Tuning a nanobody against a DUF1292 protein

The target is a DUF1292 domain-containing protein from Paenibacillaceae. The site is an acidic helical surface with a few hydrophobic residues, next to a short strand and its loop. Structures and binding effects here are all computed, not measured.

Target sequence: MNATILNAKMEHHADSGYVGQVQFTLESHKSTYEITFFSKKGRDWDYSLSFTKESGSEEELLAADALIEEDDELFDQLLDAVEAHMNK

Starting nanobody: EVQLVESGGGTVQPGGSLRLSCEVSGTVSYIRKSGWDRQAPGKQRELVATINRNDNPEYADSVKGRFAISRDKDKNTVYLEMNNLKPEDTAVYYCDVEIRQRVRGSVRTSWGQGTQVTVSS

Here is the predicted structure of the unmutated complex.
């Protein structure tokens, strides 16, 4: 499954490392999501998923979280989006 | 668990060539990127080259035009062709893979034991 990327950015801080954020939507979902990626050295990554702003479906969020965990190509699309900003 | 076995290191004269190989085996669900790092005596480990799932390579500026990374998808093997070698390329070269862990969706990097490359006259 492919996401629609609305925005992506990456910040680097000496004491917290890399923090990248992608705002995106999924086909047939009404919610708009933000995934935040964390890495100290840019080699190991963890993430968290949230709504971008105020409202969203909790059921859709749980489904999106499961999709990101299961669908490697979706996960790569999101992580690639923020990694494109690391070298700039 | 992933196992990485590097080979192809050795000693060559300046201007020479070497080809490094890294065979990846074990239980691996998803490799995002493969690559090579190096560490010279007294220096920090540095990224040399990476290749992603779409076979798009990236190189450190110090090796662009001289090194070429590739992979054999059938054998799960990563190669580094090193041409026009210089004394400053002397280092231990480490193979690495970025693995997507199915649990929690995290990415973790695994490393090989390293292979020595020495460039001296």
């Amino acid at each position: 499954m492919n996401a629609t990327i609305l925005n992506a950015k990456m910040e680097h801080h000496a004491d917290s490392g890399y923090v990248g954020q992608v705002q995106f939507t999924l086909e047939s979902h009404k919610s708009t999501y933000e995934i935040t990626f964390f890495s100290k050295k840019g080699r190991d990554w963890d993430y968290s998923l949230s709504f971008t702003k105020e409202s969203g479906s909790e059921e859709e969020l749980l489904a999106a979280d499961a999709l990101i965990e299961e669908d490697d190509e979706l996960f790569d699309q999101l992580l690639d989006a923020v990694e494109a900003h690391m070298n700039k | 668990e992933v196992q990485l076995v590097e080979s192809g290191g050795g000693t060559v004269q300046p201007g020479g060539s070497l080809r490094l190989s890294c065979e990846v085996s074990g239980t691996v669900s998803y490799i995002r990127k493969s690559g090579w790092d190096r560490q010279a005596p007294g220096k920090q480990r540095e990224l040399v080259a990476t290749i992603n799932r779409n076979d798009n390579p990236e190189y450190a500026d110090s090796v662009k035009g001289r090194f070429a990374i590739s992979r054999d998808k059938d054998k799960n093997t990563v190669y580094l062709e090193m041409n026009n070698l210089k004394p400053e390329d002397t280092a231990v070269y480490y193979c690495d893979v970025e693995i997507r862990q199915r649990v929690r969706g995290s990415v973790r990097t695994s490393w090989g034991q390293g292979t020595q490359v020495t460039v001296s006259s």

Residues are numbered sequentially along each chain, without an antibody scheme, and mutations are always in the binder. The starting design is the current lead until something beats it.

First comes the binder carrying E58S+R100L, which is predicted to underperform the current lead. E58 in CDR2 has no steady contact, but R100 in CDR3 pairs with target D72 and hydrogen-bonds to the backbone of target I68 and E69. Leucine can do neither, making it the likelier reason the variant finds no reliable pose.

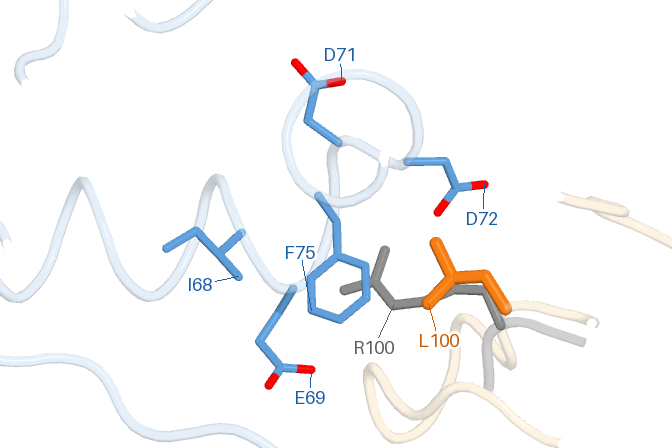
R100L near target I68, E69, D72 and F75, with the old side chain gray, the new one orange and the target blue. Each close-up shows one of several predicted models, with close polar atoms joined by dashes; the text counts only contacts that most of the models share.

Adding R102H+S106A should make binding much weaker. In CDR3, R102 forms a salt bridge with target D72 and S106 hydrogen-bonds to target D46. Histidine is mostly neutral and alanine has no hydroxyl, so both links are at risk, and the placement becomes uncertain.

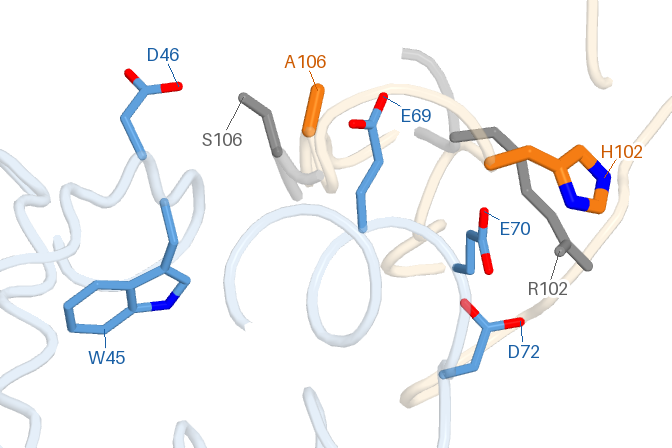
R102H+S106A laid onto the lead's pose, near target D46, E69 and D72.

Between the current lead and the Y30D+R32E variant, the better predicted binder is the lead, by far. In CDR1, Y30 rests on target D72 and D76, while R32 pairs with target D76, D80 and E83. Adding acids opposite these acids probably causes repulsion, and no convincing complex emerges.

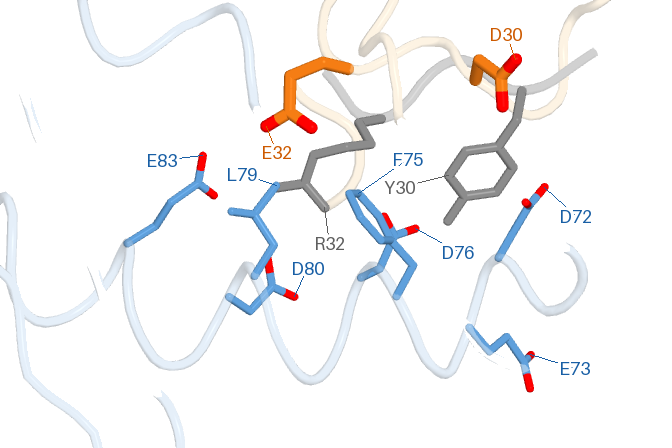
Y30D+R32E beside target D72, D76, D80 and E83.

In the R102K+R108N variant, modelled recognition is poorer than in the current lead. Lysine keeps the charge that faces target D72. Asparagine gives up the charge that CDR3's R108 offers target D46, and may not reach the backbone of target W45. That makes R108N the stronger suspect, though the pose is too uncertain to check.

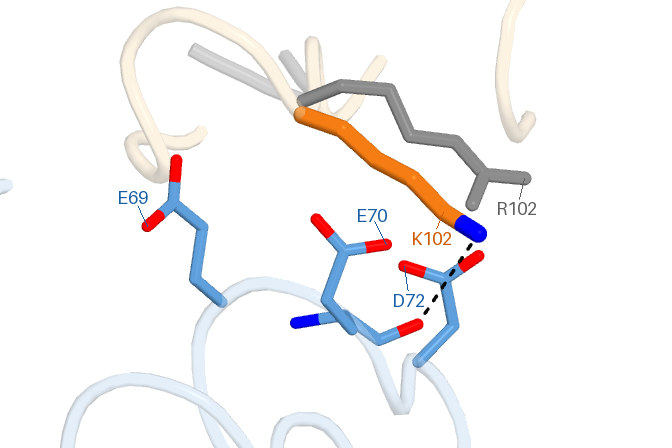
R102K near target E69, E70 and D72.

With R32Y+E98Q+V103S, predicted affinity rises sharply. Y32 trades arginine's salt bridges for broader packing along target D76, L79, D80 and E83, hydrogen-bonding to the last two. In CDR3, Q98 swaps a salt bridge with target R43 for a hydrogen bond to its backbone, and removes a negative charge near target E83. Position 103 only grazes target E69 either way. Better packing and less repulsion could both contribute, and all three mutations enter the new lead.

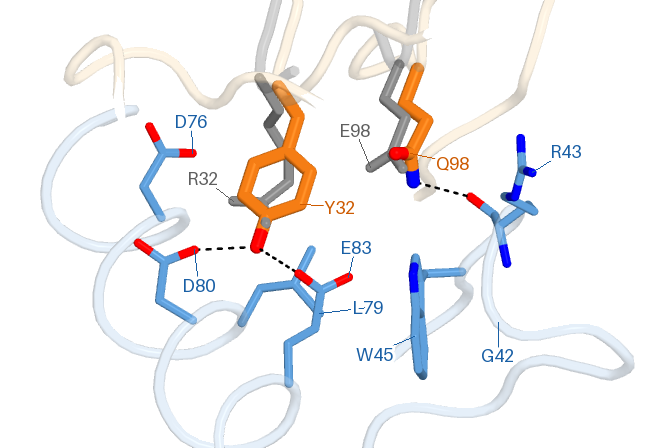
R32Y+E98Q with target R43, D76, L79, D80 and E83.

Relative to the current lead, V107M+R108E seems to strongly disfavor complex formation in the model. V107 in CDR3 pairs backbone to backbone with target W45 and nestles against W45 and F75. Methionine may fit less neatly, while E108 turns a salt bridge with target D46 into likely repulsion. The variant has no dependable pose.

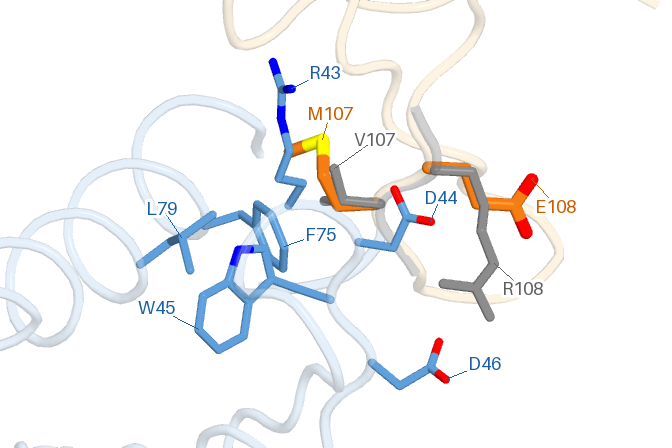
V107M+R108E near target D44, W45, D46 and F75.

The binder carrying Y32V+D96N+R100I is predicted to fall far short of the current lead. It removes the ring lying on the target helix and two CDR3 charges, which pair with target R43 and D72. No clear docking remains, and the blame cannot be divided.

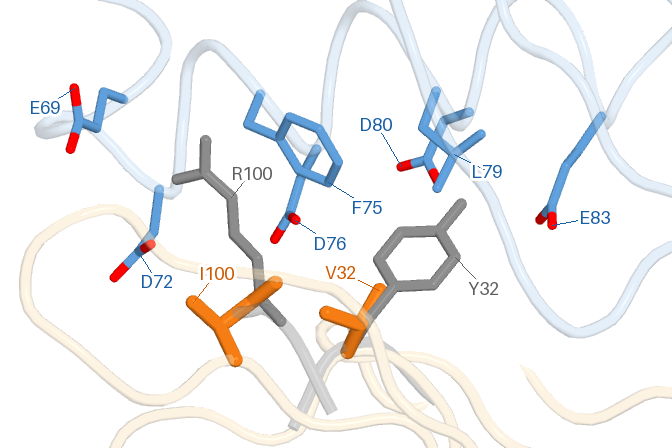
Y32V and R100I laid onto the lead's pose, near target D72, F75, D76 and L79.

Introducing Y30M+R53L+V107S should weaken binding greatly. Y30 and CDR2's R53 both make polar contacts with target D76, which methionine and leucine are poorly equipped to replace. Serine also offers little hydrophobic surface to target W45 and F75. The model cannot place this variant with confidence.

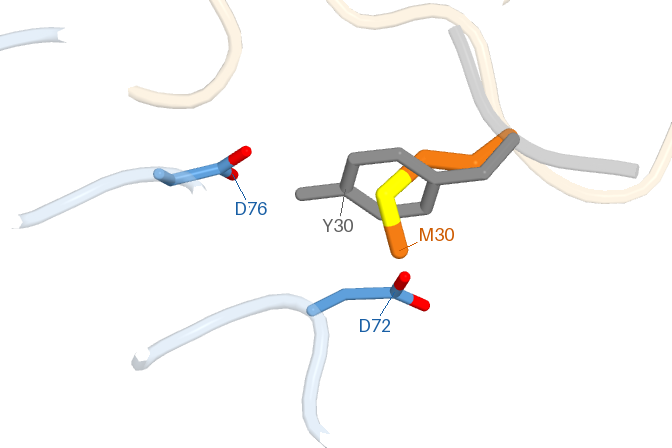
Y30M laid onto the lead's pose, beside target D72 and D76.

Of the current lead and the Y32W+R102K variant, the lead is expected to bind better. W32 still packs against target D76, L79 and E83, but loses tyrosine's hydrogen bonds to D80 and E83. K102 keeps the salt bridge to target D72 while leaving target E69, and binder Q98 loses its hydrogen bond too. A ring alone may not be enough at 32.

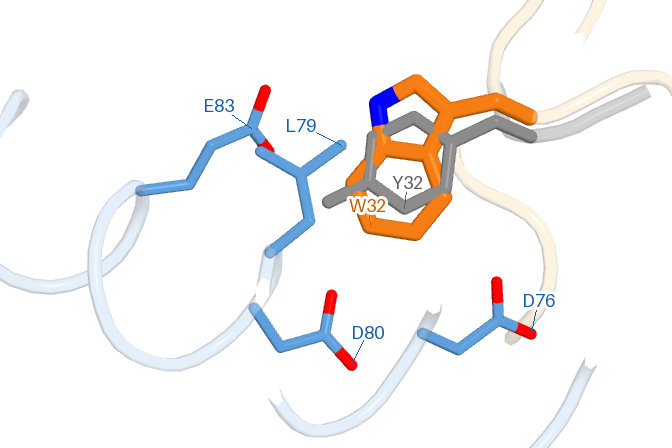
Y32W against target D76, L79, D80 and E83.

In the N54K+G105D variant, predicted recognition improves on the current lead. Where glycine only brushes the target strand, D105 in CDR3 packs against target Y47 and pairs with its backbone, despite sitting near the like charge of target D65. Binder R100 also gains a hydrogen bond to Y47. K54 in CDR2 makes no lasting contact, though its charge may suit an acidic target. Both mutations carry forward.

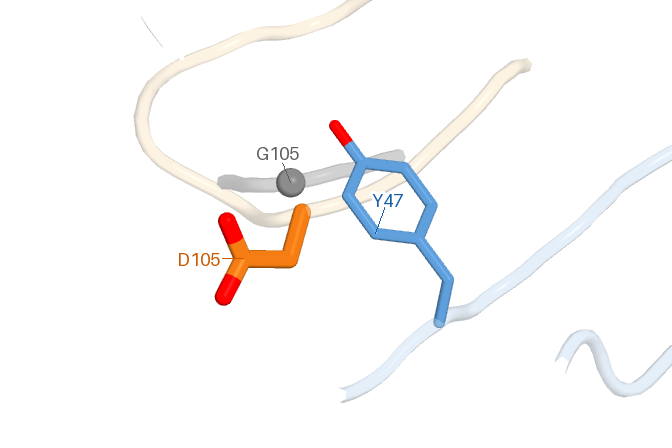
G105D beside target Y47.

With Y32E+D96Y+R102K, affinity will probably drop steeply. Glutamate replaces the ring with a negative charge among the target's helix acids, and Y96 cannot form a salt bridge with target R43. K102 is the mildest change chemically, but there is no trustworthy pose to separate the three.

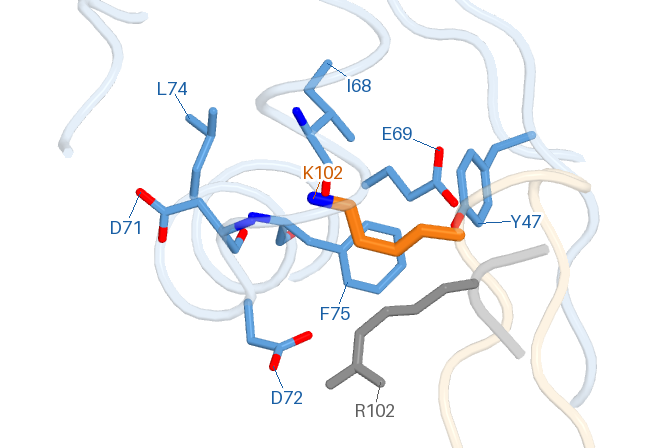
R102K laid onto the lead's pose, near target E69, D71 and D72.

Relative to the current lead, Y32R+D105G is predicted to disfavor complex formation. Both mutations restore starting residues. R32 regains salt bridges to target D76, D80 and E83 but packs less widely, and G105 loses the backbone pairing with target Y47. Binder R100 lets go of Y47 as well. Extra salt bridges apparently do not make up for these losses.

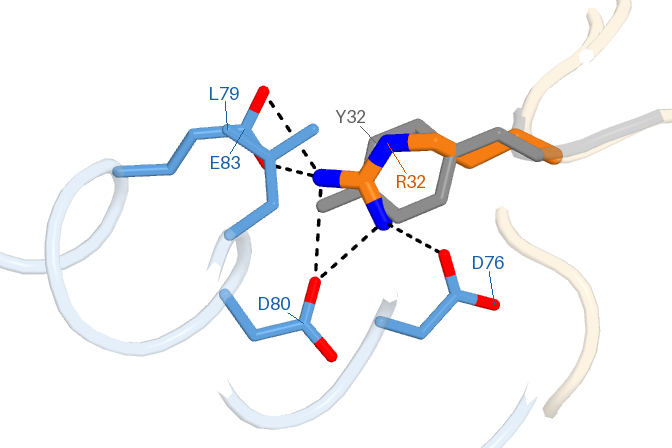
Y32R with target D76, L79, D80 and E83.

The binder carrying R53S+V107I roughly matches the current lead in predicted binding. R53 now hardly reaches target D76, whereas serine hydrogen-bonds to it. Isoleucine, branched like valine, preserves the backbone pairing with target W45 and the packing on W45 and F75. Some CDR3 packing on target E69 disappears, and the lead stays.

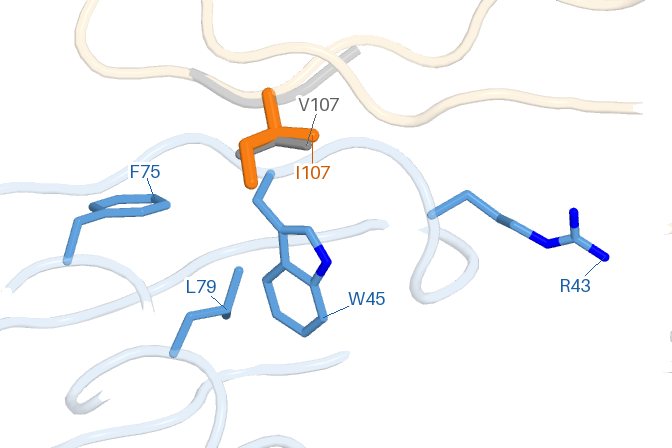
V107I near target W45, F75 and L79.

Adding D96G+R102K should make little difference to binding. G96 abandons the salt bridge with target R43, while K102 keeps its own with target D72 and adds a hydrogen bond to the backbone of target E69. Binder Y32 shifts its contacts from target D80 to D72. Neither D96 nor arginine at 102 looks indispensable, but the lead is unchanged.

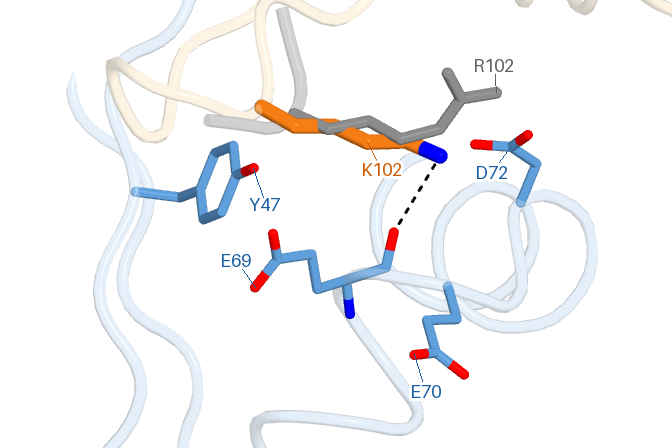
R102K with target Y47, E69 and D72.

Between the current lead and the Y32M+S103H variant, the lead is by far the better predicted binder. Methionine lacks the ring and hydroxyl that engage target D76, L79, D80 and E83. Since S103 has no regular contact to lose, Y32M is the likelier cause, although the uncertain pose leaves histidine's role open.

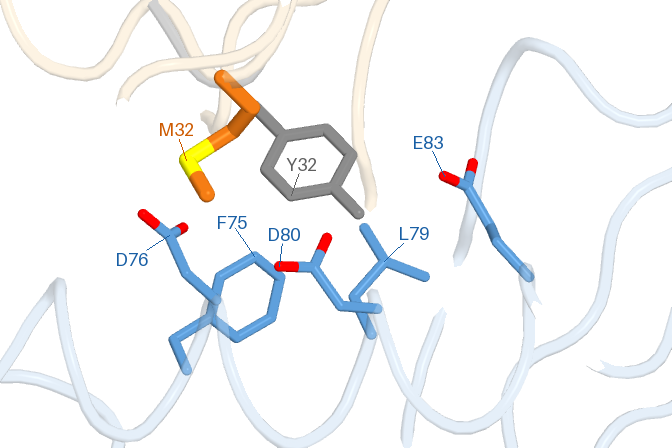
Y32M laid onto the lead's pose, near target D76, L79, D80 and E83.

In the R53S+D105P variant, modelled recognition is better than in the current lead. S53 again hydrogen-bonds to target D76. P105 retains the packing and backbone pairing with target Y47, removes the charge near target D65, and may stiffen the loop. R53S brought no net gain alongside V107I, which points to proline without proving it. This becomes the new lead.

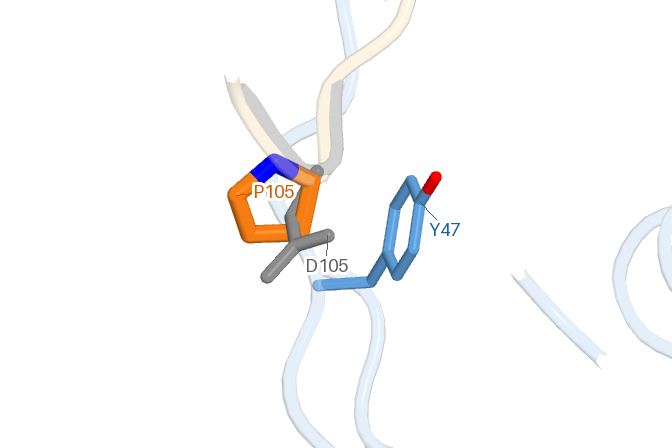
D105P beside target Y47.

With Y32I+S53K+R100F, affinity is expected to fall dramatically. Isoleucine cannot supply tyrosine's hydrogen bonds, and lysine changes the short link to target D76. Phenylalanine might pack on target F75, but forfeits arginine's polar contacts with target Y47, I68 and D72. No well-defined complex results.

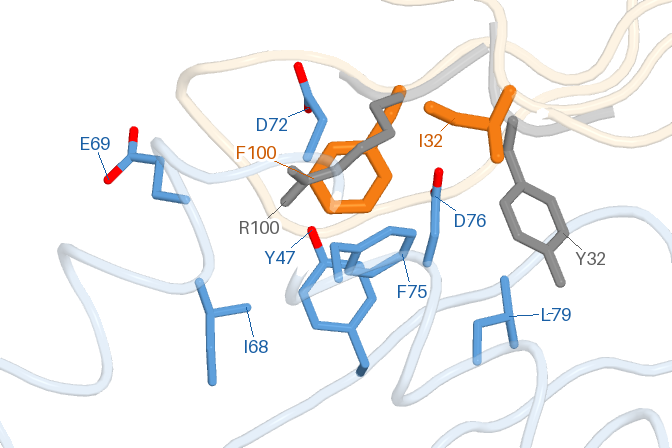
Y32I and R100F laid onto the lead's pose, near target Y47, D72, F75 and L79.

The best design overall carries R32Y+R53S+N54K+E98Q+V103S+G105P. It has a confidently modelled interface and is predicted to bind far better than the start.

Final nanobody: EVQLVESGGGTVQPGGSLRLSCEVSGTVSYIYKSGWDRQAPGKQRELVATINSKDNPEYADSVKGRFAISRDKDKNTVYLEMNNLKPEDTAVYYCDVQIRQRSRPSVRTSWGQGTQVTVSS

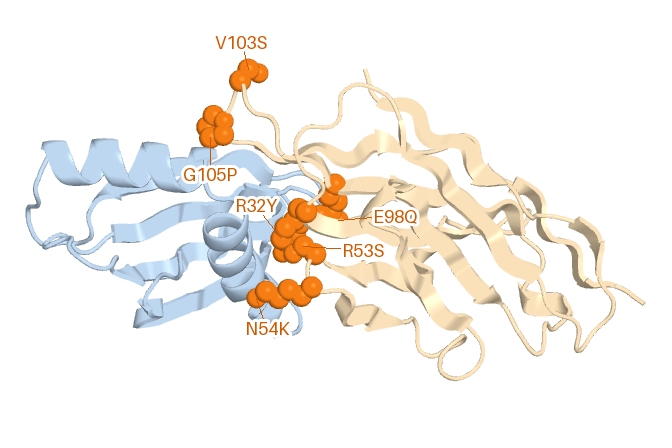
The final complex, with the target pale blue, the binder pale orange and side chains that differ from the start as orange spheres.

Along the target helix, the predictions favor binder tyrosines at 30 and 32, which combine packing with hydrogen bonds to target D76, D80 and E83. They also favor arginine at binder 100 and a positive side chain at 102, both facing target D72. Serine suffices at 53.

Along the target strand, they favor CDR3 backbone pairing with W45 and Y47. That goes with proline at binder 105, valine or isoleucine at 107 against target W45 and F75, and arginine at 108 for target D46. Neutral glutamine suits binder 98, near target R43 and E83.

The changes to avoid are acids at binder 30, 32 or 108, a nonpolar residue at 100, and trading away Y32. Every variant making one of them has weaker predicted binding, though each also carries other mutations, so these are patterns rather than isolated effects.